User: The target is a BclA C-terminal domain-containing protein from the Bacillus cereus group.

Target sequence: GATGSTGTTGVSTTATYAFANNTSGTAISVVLGGTNVPLPNNQNIGPGITVNGANTVFTVANAGNYYISYTINITASLLVSSQIIVNGAALSGTVNSPAVATTAFSATVIASIPAGATISLQLFGLIAIATLSTTTPGAVLTIIRLS

Starting minibinder: SRREEMIRHVKILIDISEELIKKLKEAQEEGLTTEELIKRIEEMVEKFKRRGEPEEIGFNPDFVRGVEDLEELIKEVEEILKFLKELLEELESQ

The two are predicted to dock like this:
């Protein structure tokens, strides 16, 4: 993996991280496949990760082992599942495919992520809808490069 | 209320399902290519986005490129539509 440009053995002068959430209560529908969850609020994104203009897709510059965690809190949902997408593919261990009327989804993993990868939080299904909560953070995404 | 929100959600999904079935059947009847169907579904999704209800709606074109049996997809969406209409009747009954 990439190494920092400074410091002695065992010391890092920078940390790569992203935090973002959705406190706005977005209603999200899915048609055939998936919809990226917008995470426009409370963003705190350090060097090495960028987010697109829609606040849905995060790009990591460097390969590494990343801590990735999400929570989704929903007031009402129908036929919806959730997952993390890395470079267009579901990240193993992050899928929640519950039955109807689920109000919360979460997963946390540490995963090897290649350089330049895109990471997004996705609601998915054939035909689905969910409304994110405003009385709790409706969606939260945390990405931290550990090594 | 949660019941009222669910009724609104079901009505939105019924509208989306009906329009999607229309596009899929048009593709079948007109012999559209996969890319022509994708374009029609993208146009459908854009119309729903402009209504602002739902606030976000997404479509993955690669899902369509992976479809091997269009008639089976139509049946699946028709089954969802039937379920949604039955659910709406339940929710609206007193």
């Amino acid at each position: 993996g990439a190494t920092g440009s400074t410091g002695t053995t065992g010391v890092s002068t920078t940390a790569t991280y992203a935090f973002a959430n959705n406190t706005s209560g977005t209603a999200i529908s899915v048609v055939l496949g998936g919809t990226n969850v917008p995470l426009p609020n409370n963003q705190n994104i350090g060097p090495g990760i960028t987010v697109n203009g829609a606040n849905t897709v995060f790009t990591v510059a460097n390969a590494g082992n990343y801590y990735i965690s999400y929570t989704i809190n929903i007031t009402a949902s129908l036929l919806v599942s959730s997952q993390i997408i890395v470079n267009g593919a579901a990240l193993s261990g992050t899928v929640n495919s519950p039955a109807v009327a689920t109000t919360a989804f979460s997963a946390t993993v540490i995963a090897s992520i290649p350089a330049g990868a895109t990471i997004s939080l996705q609601l998915f299904g054939l035909i689905a809808i969910a409304t994110l909560s405003t009385t709790t953070p409706g969606a939260v995404l945390t990405i931290i490069r550990l090594s | 209320s949660r019941r009222e929100e669910m009724i609104r959600h079901v009505k939105i999904l019924i509208d989306i399902s009906e329009e999607l079935i229309k596009k899929l059947k048009e593709a079948q009847e007109e012999g559209l290519t996969t890319e022509e169907l994708i374009k029609r579904i993208e146009e459908m999704v854009e119309k729903f986005k402009r209504r602002g209800e739902p606030e976000e709606i997404g479509f993955n074109p690669d899902f369509v490129r992976g479809v091997e049996d269009l008639e089976e997809l139509i049946k699946e969406v028709e089954e969802i539509l039937k379920f949604l209409k039955e659910l709406l009747e339940e929710l609206e009954s007193q």

Advisor: All structures and binding outcomes here are computed predictions, not laboratory measurements.

User: What does alanine in place of the binder's Leu87 do?

Advisor: It is predicted to be harmless. Leu87, in helix 4, rests against target Leu78, and the shorter alanine gives up that contact, which therefore seems dispensable. The starting design remains the parent, on which variants are built.

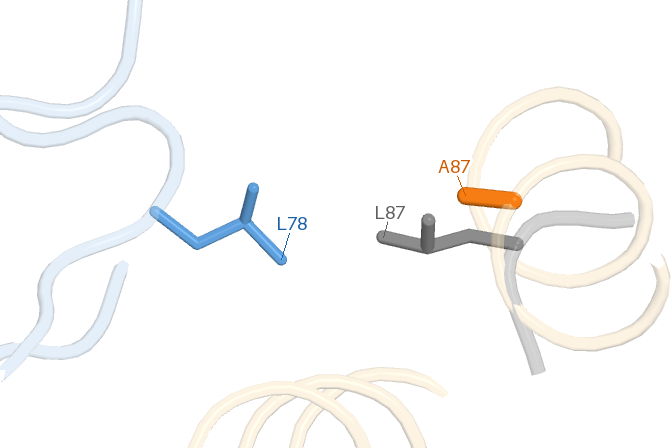
Alanine in place of Leu87 near target Leu78, with the old side chain gray, the new one orange and the target blue. Here and below, any dashes link polar atoms that lie close in one sampled model; the text counts only contacts that most of the models share.

User: And lysine in place of Ser17?

Advisor: This mutation is expected to reduce affinity sharply. Ser17, in helix 1, only grazes target Ile127, and with lysine the binder cannot be placed reliably. There may be no room for a long, charged side chain beside this nonpolar surface.

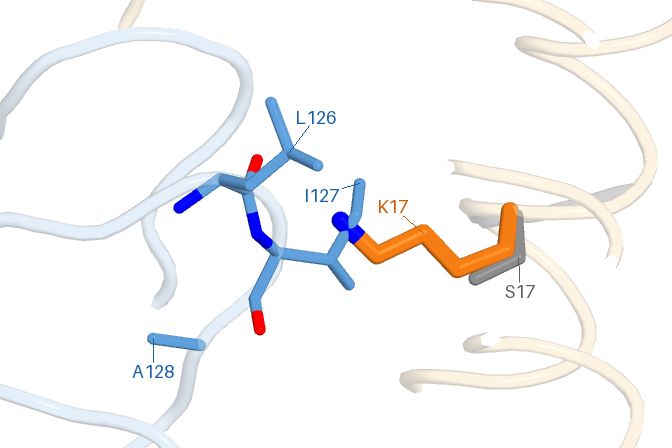
Lysine in place of Ser17, overlaid on the parent's pose, with target Leu126, Ile127 and Ala128.

User: What about tyrosine in place of Arg2, threonine in place of Ile57 and valine in place of Phe63?

Advisor: Together they are predicted to strengthen binding, and this variant becomes the parent. In helix 1, Tyr2 lies against target Ala76, whereas arginine only brushes target Thr75 and Thr103. On the binder's strand, Thr57 trades packing against target Ser29 and Val31 for a hydrogen bond to Ser29. Val63, in helix 3, keeps target Leu32 but loses Leu126, while binder Met44 and Val45 now meet target Val31. No single mutation can be given the credit.

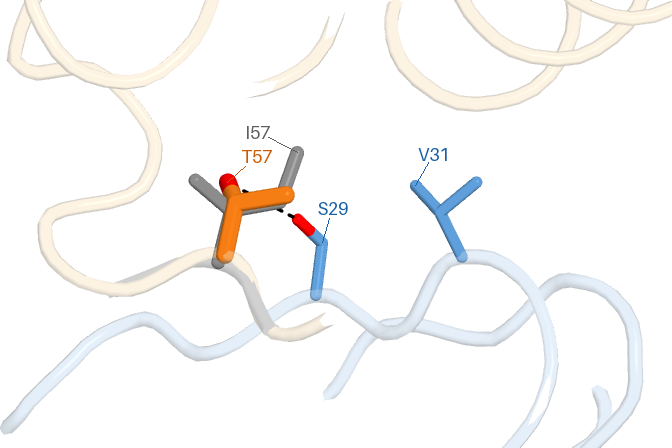
Threonine in place of Ile57, with target Ser29 and Val31.

User: How about alanine in place of Ser17, isoleucine in place of Pro54 and glutamate in place of Ile80?

Advisor: Predicted binding is about the same, so the parent stays. Ala17, like serine, hardly reaches target Ile127. In the loop before the strand, Ile54 keeps proline's contacts with target Ala27, Ile28 and Ser29 and adds Ile129. Glu80, in helix 4, keeps target Leu126 and Ile127 and adds Leu79. Gains and losses could be cancelling.

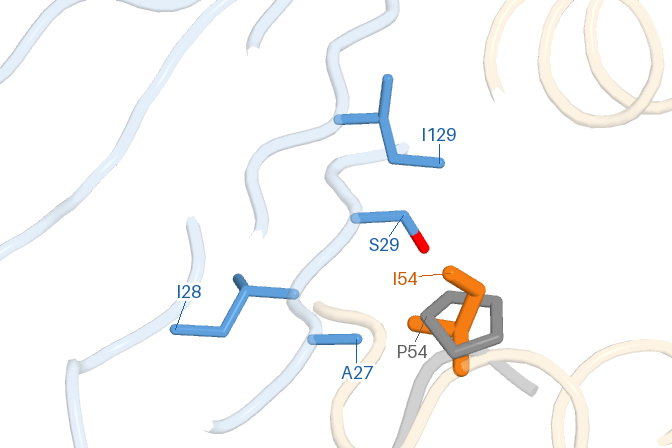
Isoleucine in place of Pro54, with target Ala27, Ile28, Ser29 and Ile129.

User: What does glutamate in place of Ile80 do alone?

Advisor: It is predicted to be harmful. Isoleucine covers target Leu126 and Ile127, while glutamate here meets Leu79 and Leu126, and binder Leu20 loses target Val31. A carboxylate probably suits this hydrophobic patch poorly, which suggests that Ala17, Ile54 or both compensate in the previous variant.

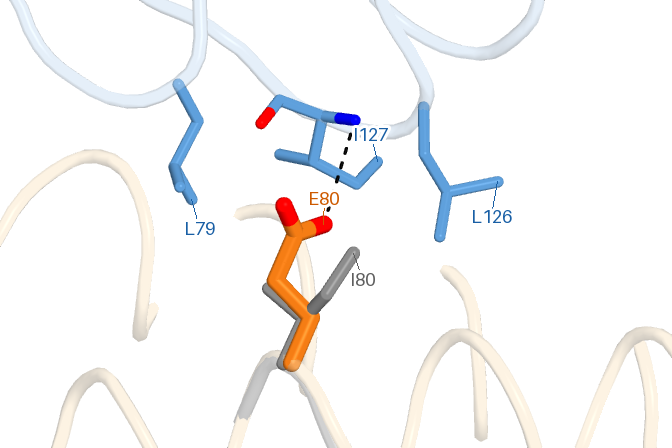
Glutamate in place of Ile80, with target Leu79, Leu126 and Ile127.

User: And aspartate in place of Asn60?

Advisor: No real change in affinity is expected. With either residue, this loop position hydrogen-bonds to target Leu32 backbone to backbone, which likely explains the tolerance. The parent keeps asparagine.

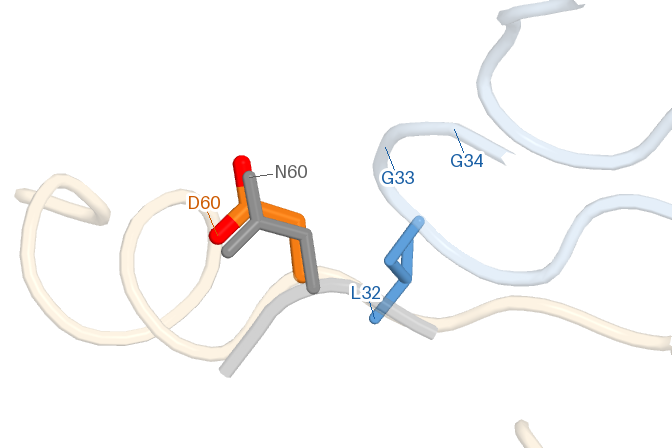
Aspartate in place of Asn60, with target Leu32, Gly33 and Gly34.

User: What happens with arginine in place of Tyr2, proline in place of Glu55 and isoleucine in place of Thr57?

Advisor: The combination is predicted to weaken binding. Arg2 loses target Ala76, and Ile57 exchanges the hydrogen bond to target Ser29 for packing against Ser29 and Val31. Pro55, just before the strand, touches target Ala27 but lacks glutamate's hydrogen bonds to it and its contact with Thr26. Proline has no backbone NH to donate, a plausible cost, though one that cannot be separated from the two reversions.

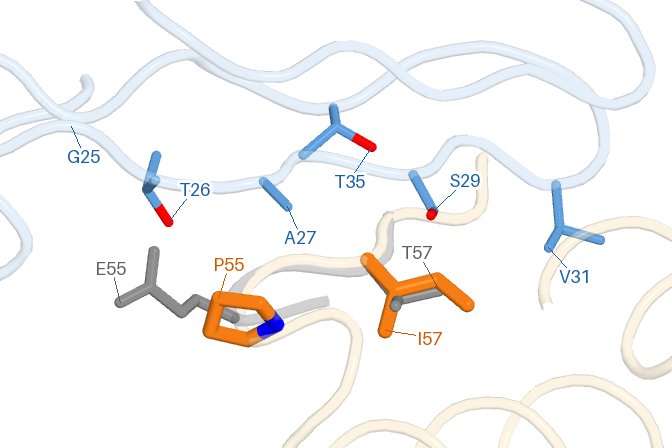
Proline in place of Glu55 and isoleucine in place of Thr57, with target Thr26, Ala27, Ser29 and Val31.

User: What about tryptophan in place of Leu20, serine in place of Phe59 and isoleucine in place of Asn60?

Advisor: These mutations are expected to reduce affinity greatly, and no trustworthy bound arrangement emerges. In the parent, Leu20 of helix 1 nestles against target Val31, Leu32 and Ile127, while loop residues Phe59 and Asn60 hold target Leu32 through packing and a backbone bond. Tryptophan may crowd the site and serine may strip away nonpolar cover, but the individual effects are unknown.

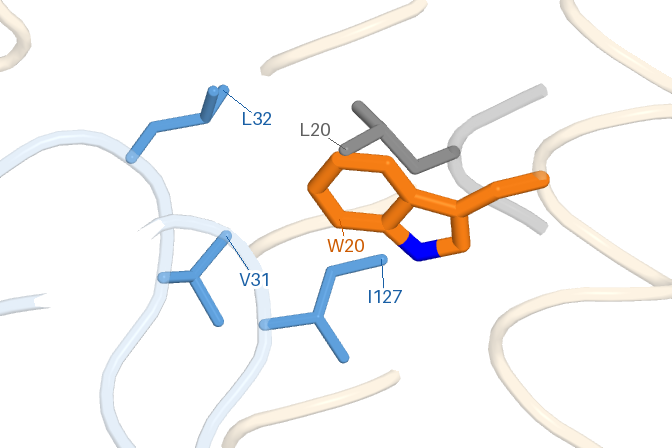
Tryptophan in place of Leu20, with target Val31, Leu32 and Ile127.

User: And leucine in place of His9?

Advisor: Leucine is expected to enhance affinity, and it is carried into the new parent. Both residues sit in helix 1 against target Ala76 and Ile129, but histidine also hydrogen-bonds to target Thr131. A nonpolar fit apparently outweighs that bond. Binder Glu5 also gains packing against target Thr131, as does binder Glu55 against target Ala27.

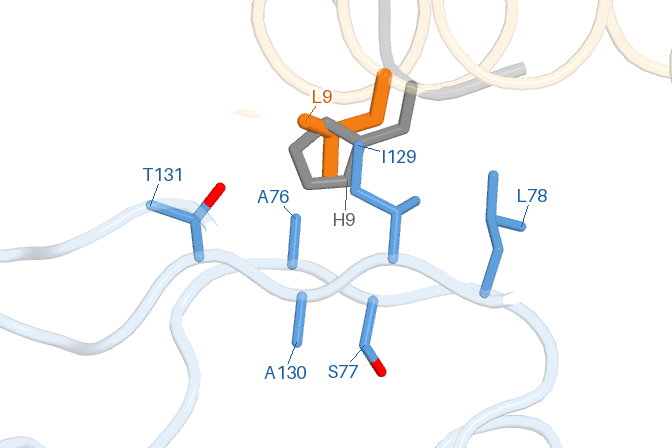
Leucine in place of His9, with target Ala76, Leu78, Ile129 and Thr131.

User: What does lysine in place of Glu30 do?

Advisor: The charge reversal is predicted to be harmless. Neither residue makes lasting contact with the target from this part of helix 1, and the parent is unchanged.

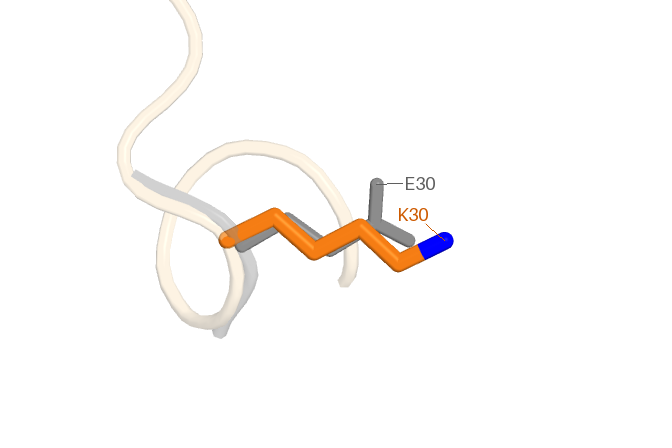
Lysine in place of Glu30, with no target residue close enough to draw.

User: How about tryptophan in place of Glu55?

Advisor: Predicted affinity stays roughly level, and the mutation is not kept. Tryptophan still touches target Ala27 but loses the hydrogen bonds to it, instead reaching target Ile129 and bonding to Ser29. Binder Pro54 loses target Ala27 and Ser29, so the exchange seems to be an even one.

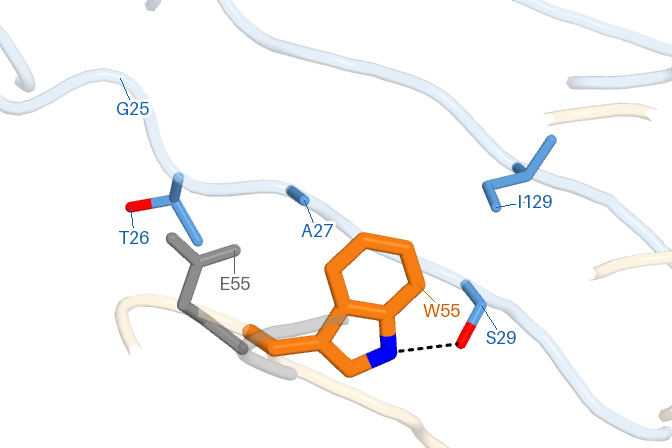
Tryptophan in place of Glu55, with target Ala27, Ser29 and Ile129.

User: And isoleucine in place of Glu56?

Advisor: It is predicted to weaken binding. The local contacts do not explain why: this strand position keeps its backbone bonds to target Ala27 and Ser29 and its packing against Ile28 and Pro38, and adds Thr26. The cost may lie elsewhere, since binder Glu5, Met6 and Val45 lose packing against target Thr131, Ala76 and Val31, respectively.

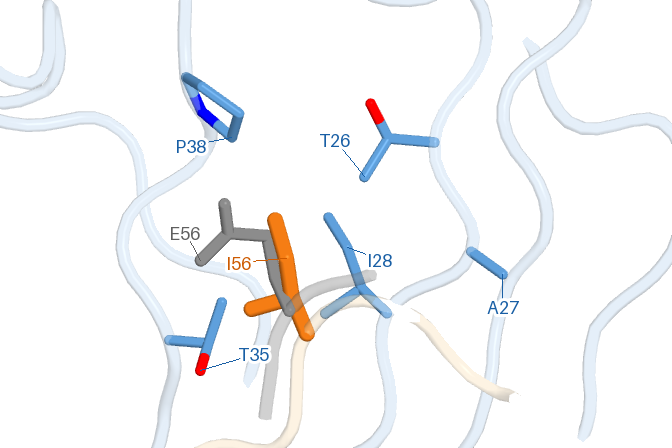
Isoleucine in place of Glu56, with target Thr26, Ala27, Ile28 and Pro38.

User: What about arginine in place of Leu9?

Advisor: This mutation is predicted to be very harmful. Arginine keeps target Ile129 and hydrogen-bonds to Thr131, but leaves Ala76. Binder Tyr2 and Glu5 lose that alanine too, and Glu5 loses its own bond to target Thr131. The long, charged side chain appears to unsettle its neighbours.

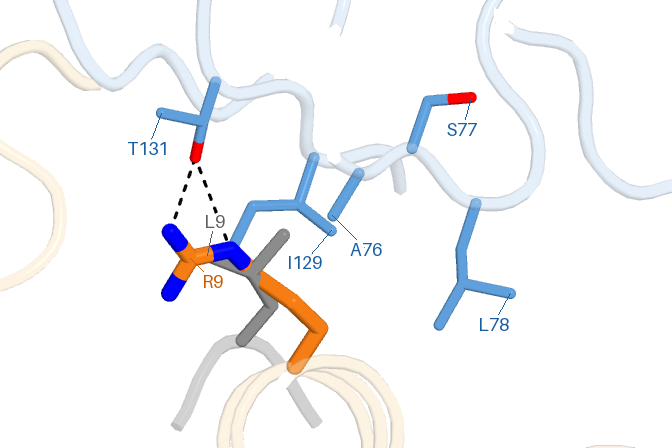
Arginine in place of Leu9, with target Ala76, Ile129 and Thr131.

User: And phenylalanine in place of Leu9?

Advisor: Reduced affinity is expected. The ring keeps target Ala76 and Ile129 and adds Ser77, Ala130 and Thr131. However, binder Glu5, Met6 and Leu20 lose packing against target Thr131, Ala76 and Ile127, respectively. The extra bulk may disturb how helix 1 sits.

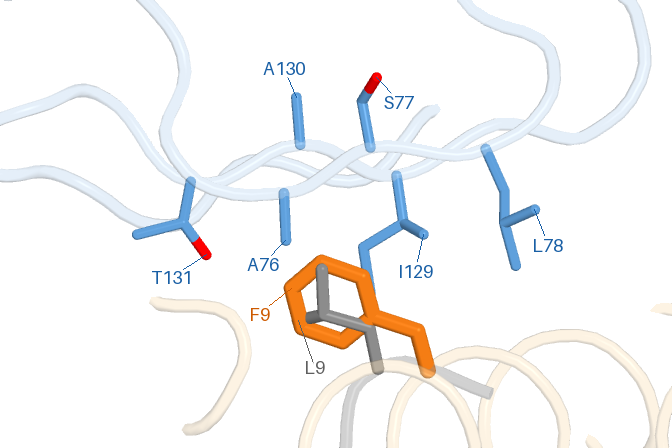
Phenylalanine in place of Leu9, with target Ala76, Ser77, Ile129, Ala130 and Thr131.

User: What happens with serine in place of Leu9, leucine in place of Val10 and phenylalanine in place of Leu20?

Advisor: These helix 1 mutations are predicted to weaken binding. Leu10 retains target Leu78, and Phe20 retains target Val31, Leu32 and Ile127. Ser9 merely skims the surface that leucine covers, and binder Tyr2 and Met6 lose target Ala76. Serine may be too small and polar, though the two enlarged side chains could also contribute.

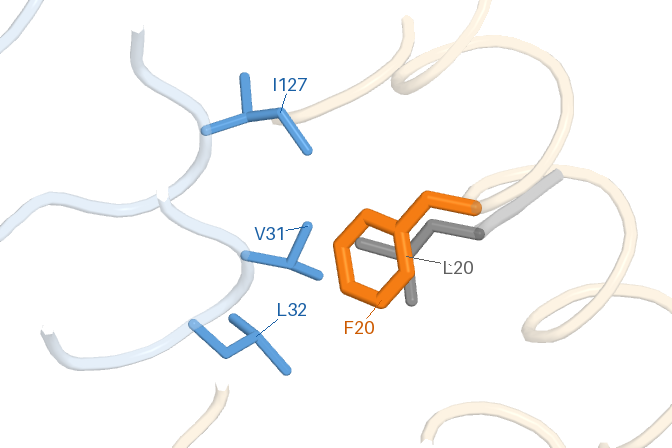
Phenylalanine in place of Leu20, with target Val31, Leu32 and Ile127.

User: What does valine in place of Glu76 do?

Advisor: It is predicted to be harmless, with no clear gain, so the parent stays. From helix 4, valine settles against target Leu126, which glutamate scarcely reaches, while binder Glu5 loses packing against target Thr131.

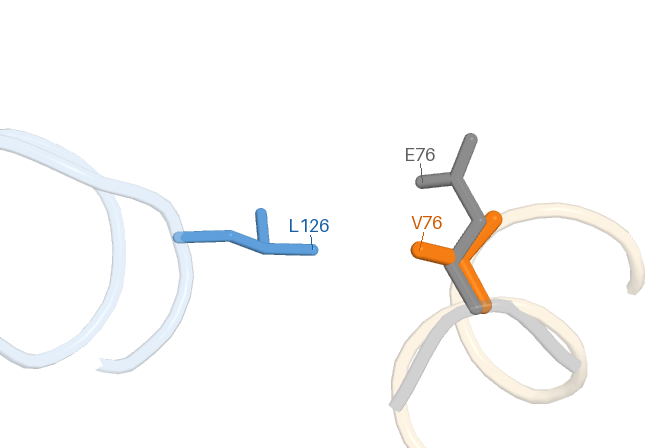
Valine in place of Glu76, with target Leu126.

User: Which design comes out best?

Advisor: The one with tyrosine in place of Arg2, leucine in place of His9, threonine in place of Ile57 and valine in place of Phe63. It is predicted to bind better than the starting design, and its interface is modelled with confidence.

Final sequence: SYREEMIRLVKILIDISEELIKKLKEAQEEGLTTEELIKRIEEMVEKFKRRGEPEETGFNPDVVRGVEDLEELIKEVEEILKFLKELLEELESQ

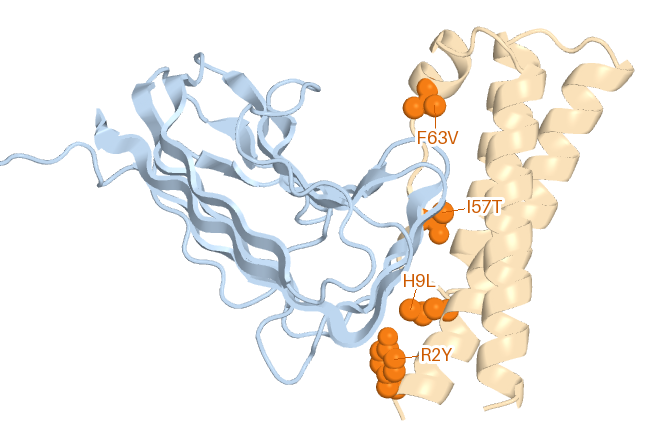
The final complex, with the target pale blue, the binder pale orange and side chains that differ from the start as orange spheres.

User: What does this target want from a binder?

Advisor: The predictions favor backbone pairing alongside well-fitted hydrophobic packing. Binder residues 55, 56, 58 and 60 hydrogen-bond to the backbone of target Ala27, Ser29, Val31 and Leu32. In that stretch, glutamate is preferred to isoleucine at 56, and Thr57 is favored in combination with Tyr2 and Val63.

On helix 1, binder Leu9, Ile12, Leu13 and Leu20 cover a surface that includes target Ala76, Leu78, Ile127 and Ile129, while binder Glu5 bonds to target Thr75 and Thr131. Position 9 does best with a medium aliphatic side chain, leucine outranking histidine, phenylalanine and arginine. Position 17 appears to need something small, and position 80 something nonpolar. Binder positions 30, 60, 76 and 87 tolerate the single mutations tried.

The predictions argue against long, charged residues at 9 or 17 and against glutamate alone at 80. Less certainly, because they appear only in combinations, serine at 9 or 59, aromatics at 20 and proline at 55 are also disfavored.